User: The target is a bacterial ATPase with this sequence: MKINRLQFSIDIKAGKTEIWQALWNERSYRDWAGVFLDGSYAITDDWKEGSKVLFLSPDQNGIYSIIKKHIPNKIMMFEHQGNVVKGKEQPIDDETKKWSGTTELYTLTEGTGYNILTVDIDVLDEHLHFMKNTFPKALERIKNNCR

The starting minibinder is: SSRFAGMNARQLYREAVKLINQLLRITPPGETEIIEFLRRLRRAMRAGTADREEVEAYQNTVDFHAYKYRNAPREMRKLLRELNDTVELLVERV

Predicted starting complex, target first:
């Protein structure tokens, strides 16, 4: 099993606050995350560093992660921990250890007349083709939600 | 990529059918979308007449299901990964 780091970016003519809202607001998140899997949503008490986030499909299966870094309007970094099965966080077993600790990083930087959203994500070999084809579509959805 | 790499297209079609049969046995019956897709793919693999565009479309759908079920039990994840490998190789050999 091999982990690959991919990078995606998109230029968005919108303010940093608008882009951050398009990323993490509940309705907007469901829209762009749904590009990967229809009905995707996130559960967290807040979006602060150290907080847990559950990234779930409608069947309440998914993953739980820790927010390792959050600078509003600039940086959001998740460290993925383990599986969620029917709403229940699972132990980090030997299979889970193969990918636990992978990261997903969203960075917002300034360009001339626009902002640049960059995503750096660890992807398992078996999902590489899917992520390369799908992440750009999700980024377009985020851009479109910023109007 | 590993155990399928030396197979020709006809061998890959047969392997895909075997993997699909195993997937159908373990997939919960309420998972109707993947079950319907697996039956459709099995018919295509048995026929062995899909052109490259058709096999590429199947590859994209297998990719989607492999991602959707990435948190399923180990056996299902393994079978979907292997099915993905066989269809990926078929794209190259059709």
């Amino acid at each position: 099993m091999k982990i690959n780091r991919l990078q995606f970016s998109i230029d968005i003519k919108a303010g940093k606050t608008e882009i951050w809202q398009a990323l993490w607001n509940e309705r907007s998140y469901r829209d762009w995350a749904g590009v990967f899997l229809d009905g995707s949503y996130a559960i967290t008490d807040d979006w602060k560093e150290g907080s847990k986030v559950l990234f779930l499909s409608p069947d309440q299966n998914g993953i739980y992660s820790i927010i390792k870094k959050h600078i509003p309007n600039k940086i959001m970094m998740f460290e993925h921990q383990g599986n969620v099965v029917k709403g229940k966080e699972q132990p980090i077993d030997d299979e889970t250890k193969k990918w636990s600790g992978t990261t997903e990083l969203y960075t917002l930087t300034e360009g001339t007349g626009y902002n640049i959203l960059t995503v750096d994500i660890d992807v398992l070999d078996e999902h590489l083709h899917f992520m390369k084809n799908t992440f750009p579509k999700a980024l377009e959805r985020i851009k479109n939600n910023c109007r | 990529s590993s155990r399928f790499a030396g197979m020709n297209a006809r061998q890959l079609y047969r392997e895909a059918v075997k993997l699909i049969n195993q997937l159908l046995r373990i997939t919960p019956p309420g998972e109707t979308e993947i079950i319907e897709f697996l039956r459709r793919l099995r018919r295509a693999m048995r026929a062995g007449t899909a052109d490259r565009e058709e096999v590429e479309a199947y590859q994209n759908t297998v990719d989607f299901h492999a991602y959707k079920y990435r948190n399923a039990p180990r056996e299902m994840r393994k079978l979907l990964r292997e099915l993905n490998d066989t269809v990926e190789l078929l794209v190259e050999r059709v």

All structures and effects on binding discussed here are computed, not measured.

In the first round, what happens when binder Lys68 goes to Ile?

Advisor: Predicted affinity is lower, so the starting design remains the parent. Lys68, on helix 3, rests against target Leu37, whereas the Ile variant cannot be placed reliably on the target. A shorter, branched side chain may be a poor substitute for lysine's long, flexible stem.

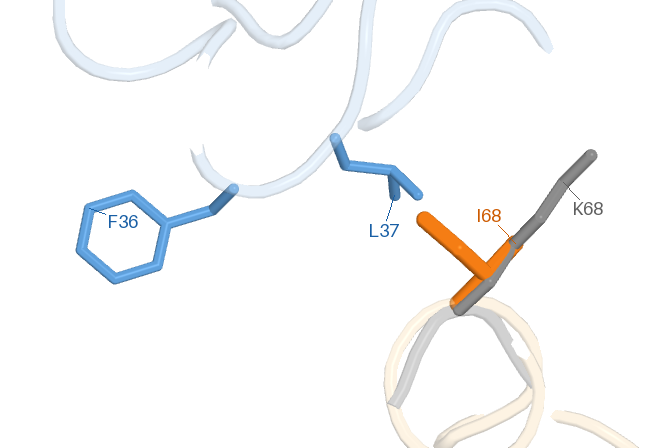
Lys68 to Ile, overlaid on the parent's pose near target Phe36 and Leu37, with the old side chain gray, the new one orange and target residues blue. Each close-up shows one of several predicted models, with close polar atoms joined by dashes; the text follows the consensus of the predictions, so the two can differ.

User: What about Asn71 to Val, in the binder loop after helix 3?

Advisor: It scores above the parent and is carried forward. Asn71 lies against target Gly62, hydrogen bonding to its backbone and to target Asn83. Val gives up those bonds and nestles against target Asn61 and Asn83. This suggests that a compact fit matters more here than hydrogen bonding, even among polar neighbors.

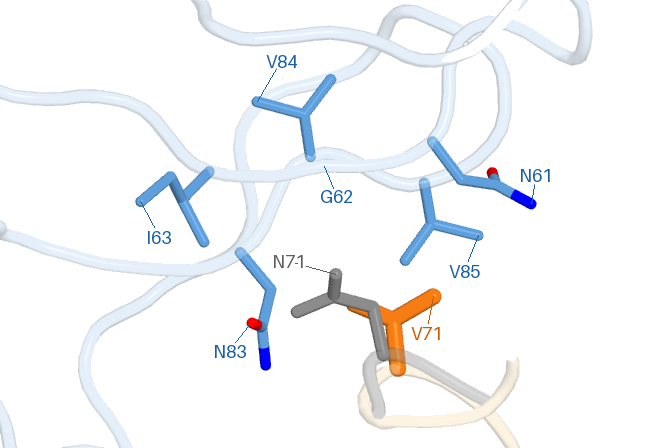
Asn71 to Val, with target Asn61, Gly62, Ile63, Asn83, Val84 and Val85.

User: How does the binder fare with Asn60 to Asp and Arg70 to Met together?

Advisor: The pair gives higher predicted affinity, and both edits stay. Position 60, on helix 3, only grazes target His129 and Asn133 with either residue. In the loop, Arg70 brushes target Leu37, Gly62 and His127, while Met settles onto His127. Binder Tyr67 also trades target Leu37 for Phe36, and binder Arg74 loses its salt bridge to target Glu95. An uncharged, flexible methionine may suit the histidine ring, but neither edit can be credited alone.

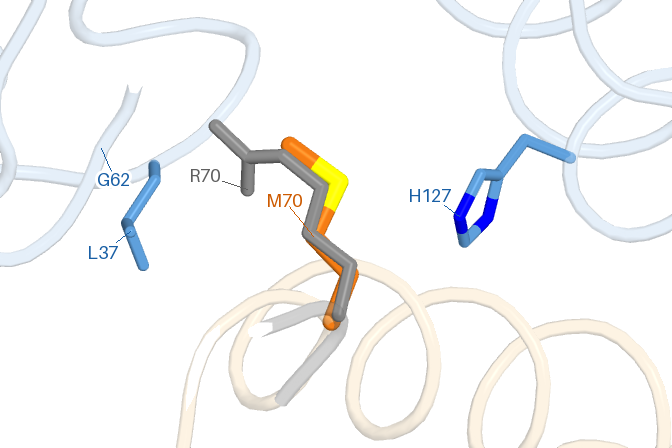
Arg70 to Met, with target Leu37, Gly62 and His127.

User: And binder Tyr67 to Phe, on helix 3?

Advisor: This scores below the parent, so Tyr stays. Both rings touch target Phe130 and Met131, but Phe meets target His127 in place of Phe36. Binder Met70 also comes off target His127, and binder Val71 off target Gly62. Removing the hydroxyl seems to shift the ring and loosen the neighboring loop in this parent.

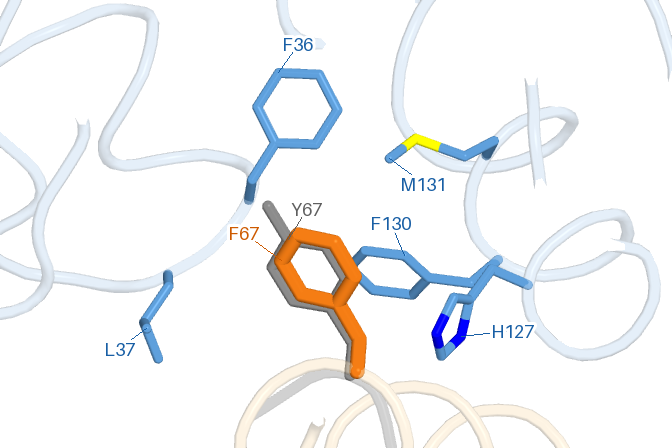
Tyr67 to Phe, with target Phe36, Leu37, His127, Phe130 and Met131.

User: What does Ala72 to Glu do in the binder's loop?

Advisor: Predicted affinity is about the same, and the parent keeps Ala. Glu preserves alanine's contact with target Val85 and reaches target Asn61, while binder Arg77 gains a salt bridge to target Glu126. The added contacts bring no evident benefit.

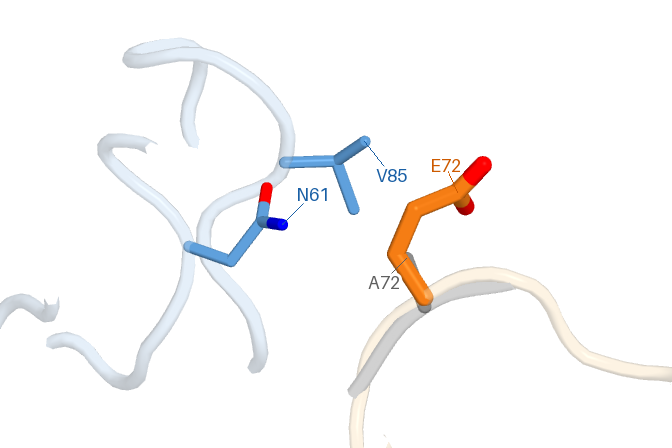
Ala72 to Glu, with target Asn61 and Val85.

User: Suppose the binder takes Asp63 to Pro and Arg81 to His?

Advisor: The variant scores far below the parent and is dropped. Asp63, on helix 3, sits against target His129 and Phe130, and Arg81, on helix 4, forms a salt bridge with target Glu126. No dependable bound arrangement emerges after the edits. Proline can disrupt a helix, and histidine is shorter than arginine and mostly neutral, so either could be responsible.

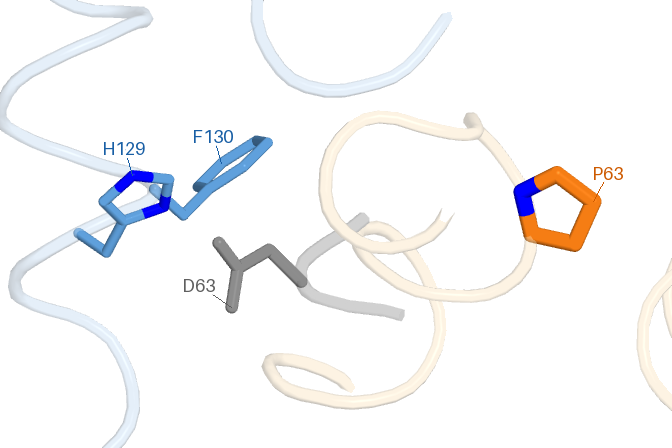
Asp63 to Pro, overlaid on the parent's pose, with target His129 and Phe130.

User: What comes of binder Val71 to Ile?

Advisor: Predicted affinity is much lower, so Val is retained. Val fits against target Asn61, Gly62 and Asn83, but with Ile the binder's placement becomes uncertain. Since Ile is only a methylene larger, the site probably has little spare room.

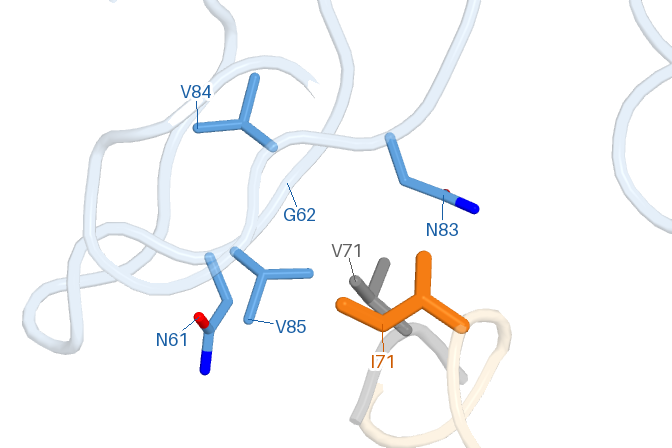
Val71 to Ile, with target Asn61, Gly62, Asn83, Val84 and Val85.

User: How about a round with binder Ala66 to Ser and Ala72 to Arg?

Advisor: Together they score far below the parent, and neither is kept. Ala66, on helix 3, just skims target His127, and Ala72 leans on target Val85. The variant's structure is too uncertain for its contacts to be read. Serine favors helices less than alanine does, and arginine adds bulk and positive charge, but their effects cannot be separated.

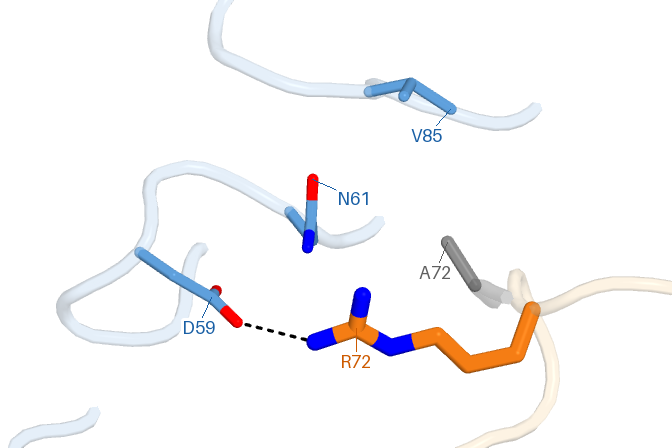
Ala72 to Arg, with target Asp59, Asn61 and Val85.

User: And binder Asp63 to Thr alone?

Advisor: Predicted affinity is far lower, and Asp stays. The parent holds Asp63 against target His129 and Phe130, while the variant has no trustworthy docked position. Thr removes the negative charge beside the histidine and branches close to the helix backbone. Either may hurt, and the earlier Pro is likewise uncharged and poorly suited to helices.

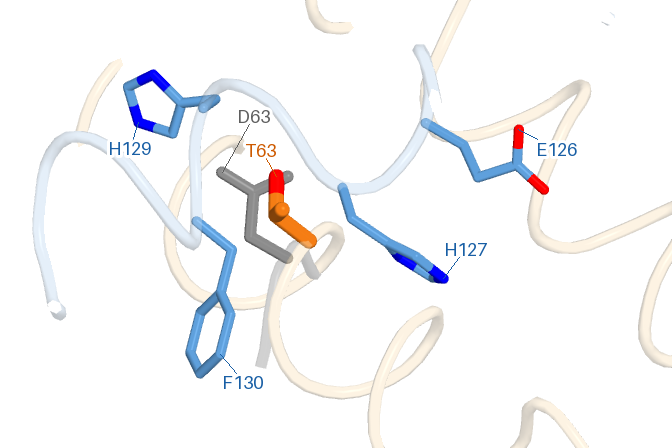
Asp63 to Thr, with target Glu126, His127, His129 and Phe130.

User: What follows from binder Met70 to His?

Advisor: It lands far below the parent, which keeps Met. Met70 lies against target His127, and with His in its place the complex is not predicted with confidence. A rigid, polar ring may be unable to adapt to that surface as methionine does.

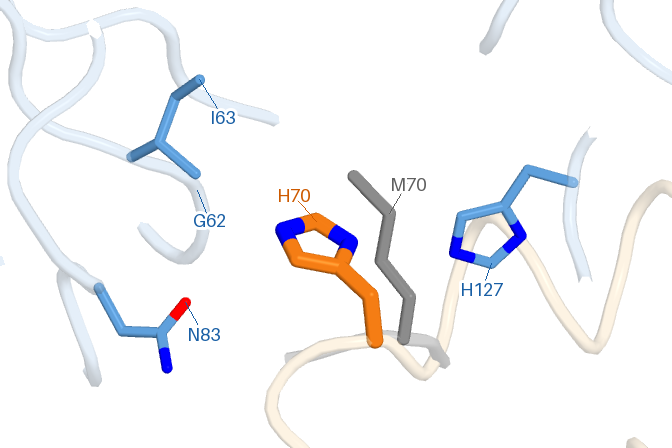
Met70 to His, with target Gly62, Ile63, Asn83 and His127.

User: What if the binder combines Asp60 to Glu with Val71 to Ala?

Advisor: The result is much lower predicted affinity, and both edits are discarded. Asp60 has only glancing contact with target His129 and Asn133, while Val71 sits against target Asn61, Gly62 and Asn83. Where the variant docks is unclear. Ala may underfill the space Val occupies, though the longer Glu could also contribute.

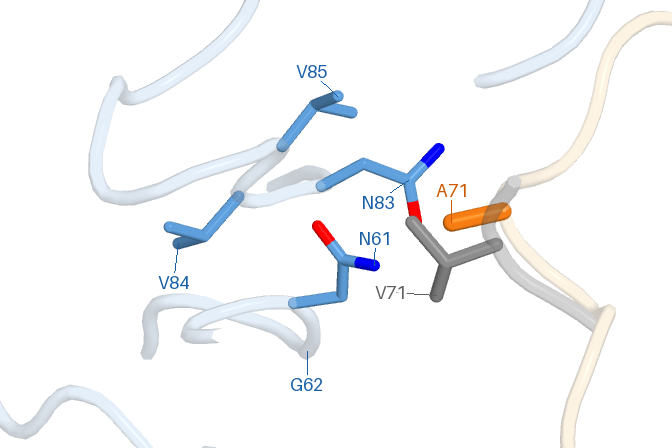
Val71 to Ala, with target Asn61, Gly62, Asn83, Val84 and Val85.

User: How does Asn84 to Gln do, on the binder's helix 4?

Advisor: It scores above the parent and replaces it. Both amides hydrogen bond to the backbone of target Glu126. Binder Val71 exchanges target Gly62 for Val85, and binder Asp63 and Met70 stop packing against target His129 and His127, respectively. Gln's extra reach might allow a more relaxed hydrogen bond, but the contacts do not clearly explain the gain.

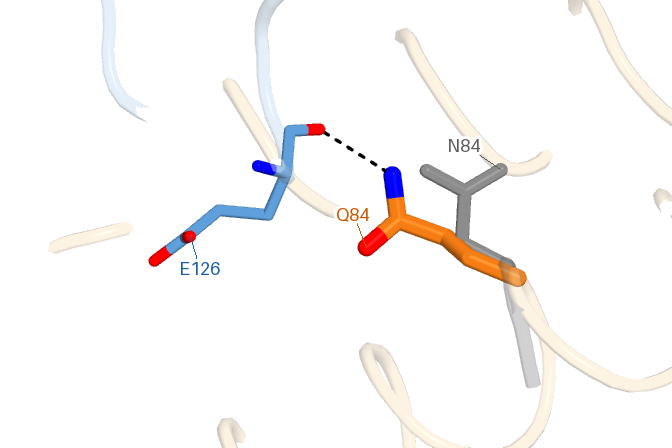
Asn84 to Gln, with target Glu126.

User: What about binder His65 to Phe with Pro73 to His?

Advisor: Predicted affinity is essentially unchanged, and the parent stands. Neither position 65 on helix 3 nor position 73 in the loop makes lasting contact with the target, before or after. Elsewhere, binder Met70 regains target His127, binder Val71 returns from target Val85 to Gly62, and binder Arg77 switches its salt bridge from target Glu95 to Glu126.

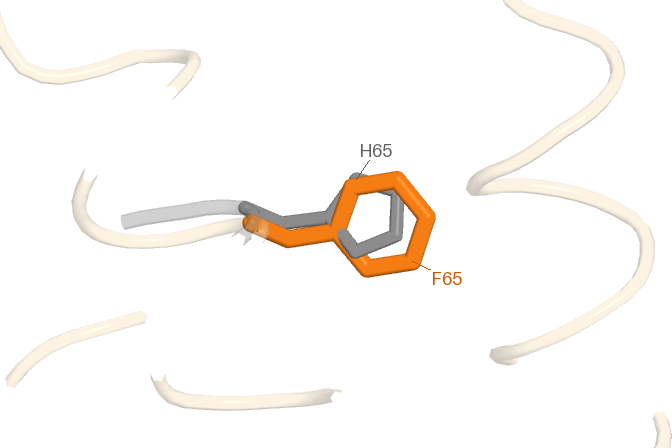
His65 to Phe, with no target residue near enough to be drawn.

User: And Arg77 to His with Gln84 to Glu, both on the binder's helix 4?

Advisor: This pair scores far below the parent and is set aside. Arg77's salt bridge with target Glu95 gives way to a hydrogen bond from His to target Glu126, and Glu84 loses Gln's hold on the Glu126 backbone. Binder Asp60 takes over the hydrogen bond to target His129 from binder Asp63. Both edits make the helix less positive beside an acidic surface, a plausible cause of the drop, though neither is isolated.

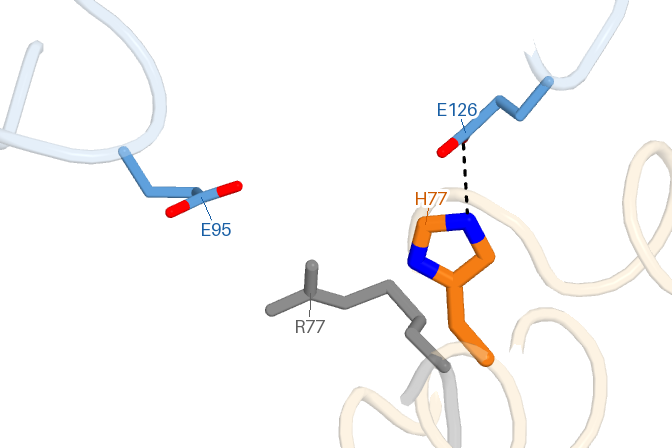
Arg77 to His, with target Glu95 and Glu126.

User: What happens with binder Tyr67 to Phe and Val71 to Thr together?

Advisor: Predicted affinity is higher, and both edits are adopted. Phe keeps Tyr's contacts with target Phe36, His127, Phe130 and Met131. Thr stays against target Asn83 but meets Gly62 instead of Asn61 and Val85. It has nearly Val's shape, plus a hydroxyl that may suit this polar patch. Phe alone scores below an earlier parent, so its effect may depend on Thr71 or Gln84, or Thr may simply outweigh its cost.

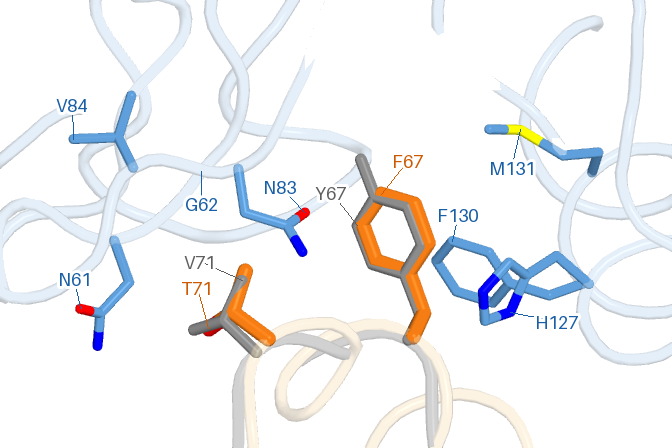
Tyr67 to Phe and Val71 to Thr, with target Asn61, Gly62, Asn83, Val84, His127, Phe130 and Met131.

User: Which design is best overall?

Advisor: The one from that round, with this sequence: SSRFAGMNARQLYREAVKLINQLLRITPPGETEIIEFLRRLRRAMRAGTADREEVEAYQDTVDFHAFKYMTAPREMRKLLRELQDTVELLVERV

It carries Asn60 to Asp, Tyr67 to Phe, Arg70 to Met, Asn71 to Thr and Asn84 to Gln. It scores far above the starting design, and its interface is predicted with confidence.

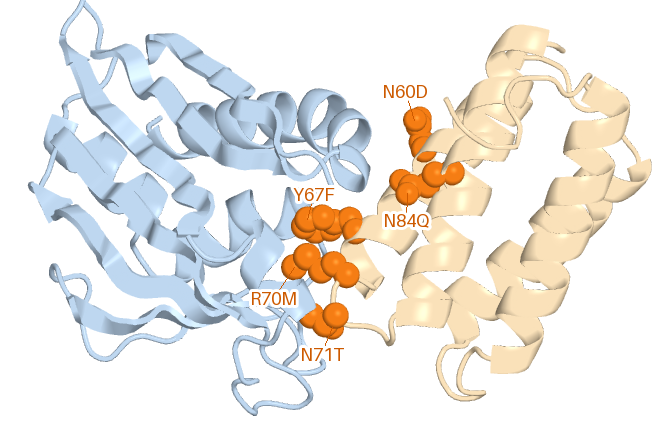
The whole final complex, with the target pale blue, the binder pale orange and side chains that differ from the start as orange spheres.

User: What does this target want from a binder?

Advisor: The predictions favor an aromatic center on binder helix 3, with Phe64 against target Leu37 and Phe130, and a ring at position 67 against target Phe36, His127, Phe130 and Met131. Around it, binder Lys68 offers a long side chain to target Leu37, while binder Gln59 touches target His129 and binder Asp63 hydrogen bonds to it.

In the binder's loop, they favor a small, branched residue at 71, either Val or Thr alongside Phe67, and flexible Met over His at 70. On helix 4, they favor positive charge and a long amide: binder Arg74 and Arg77 pair with target Glu95, binder Arg81 pairs with target Asp125, and binder Gln84 reaches the backbone of target Glu126.

They argue against Ile at binder positions 68 or 71 and Thr at 63. Less certainly, because the evidence comes from paired edits, they disfavor proline within helix 3, Ala at 71, Ser66 with Arg72, and making helix 4 less positive where it faces the target's acidic residues.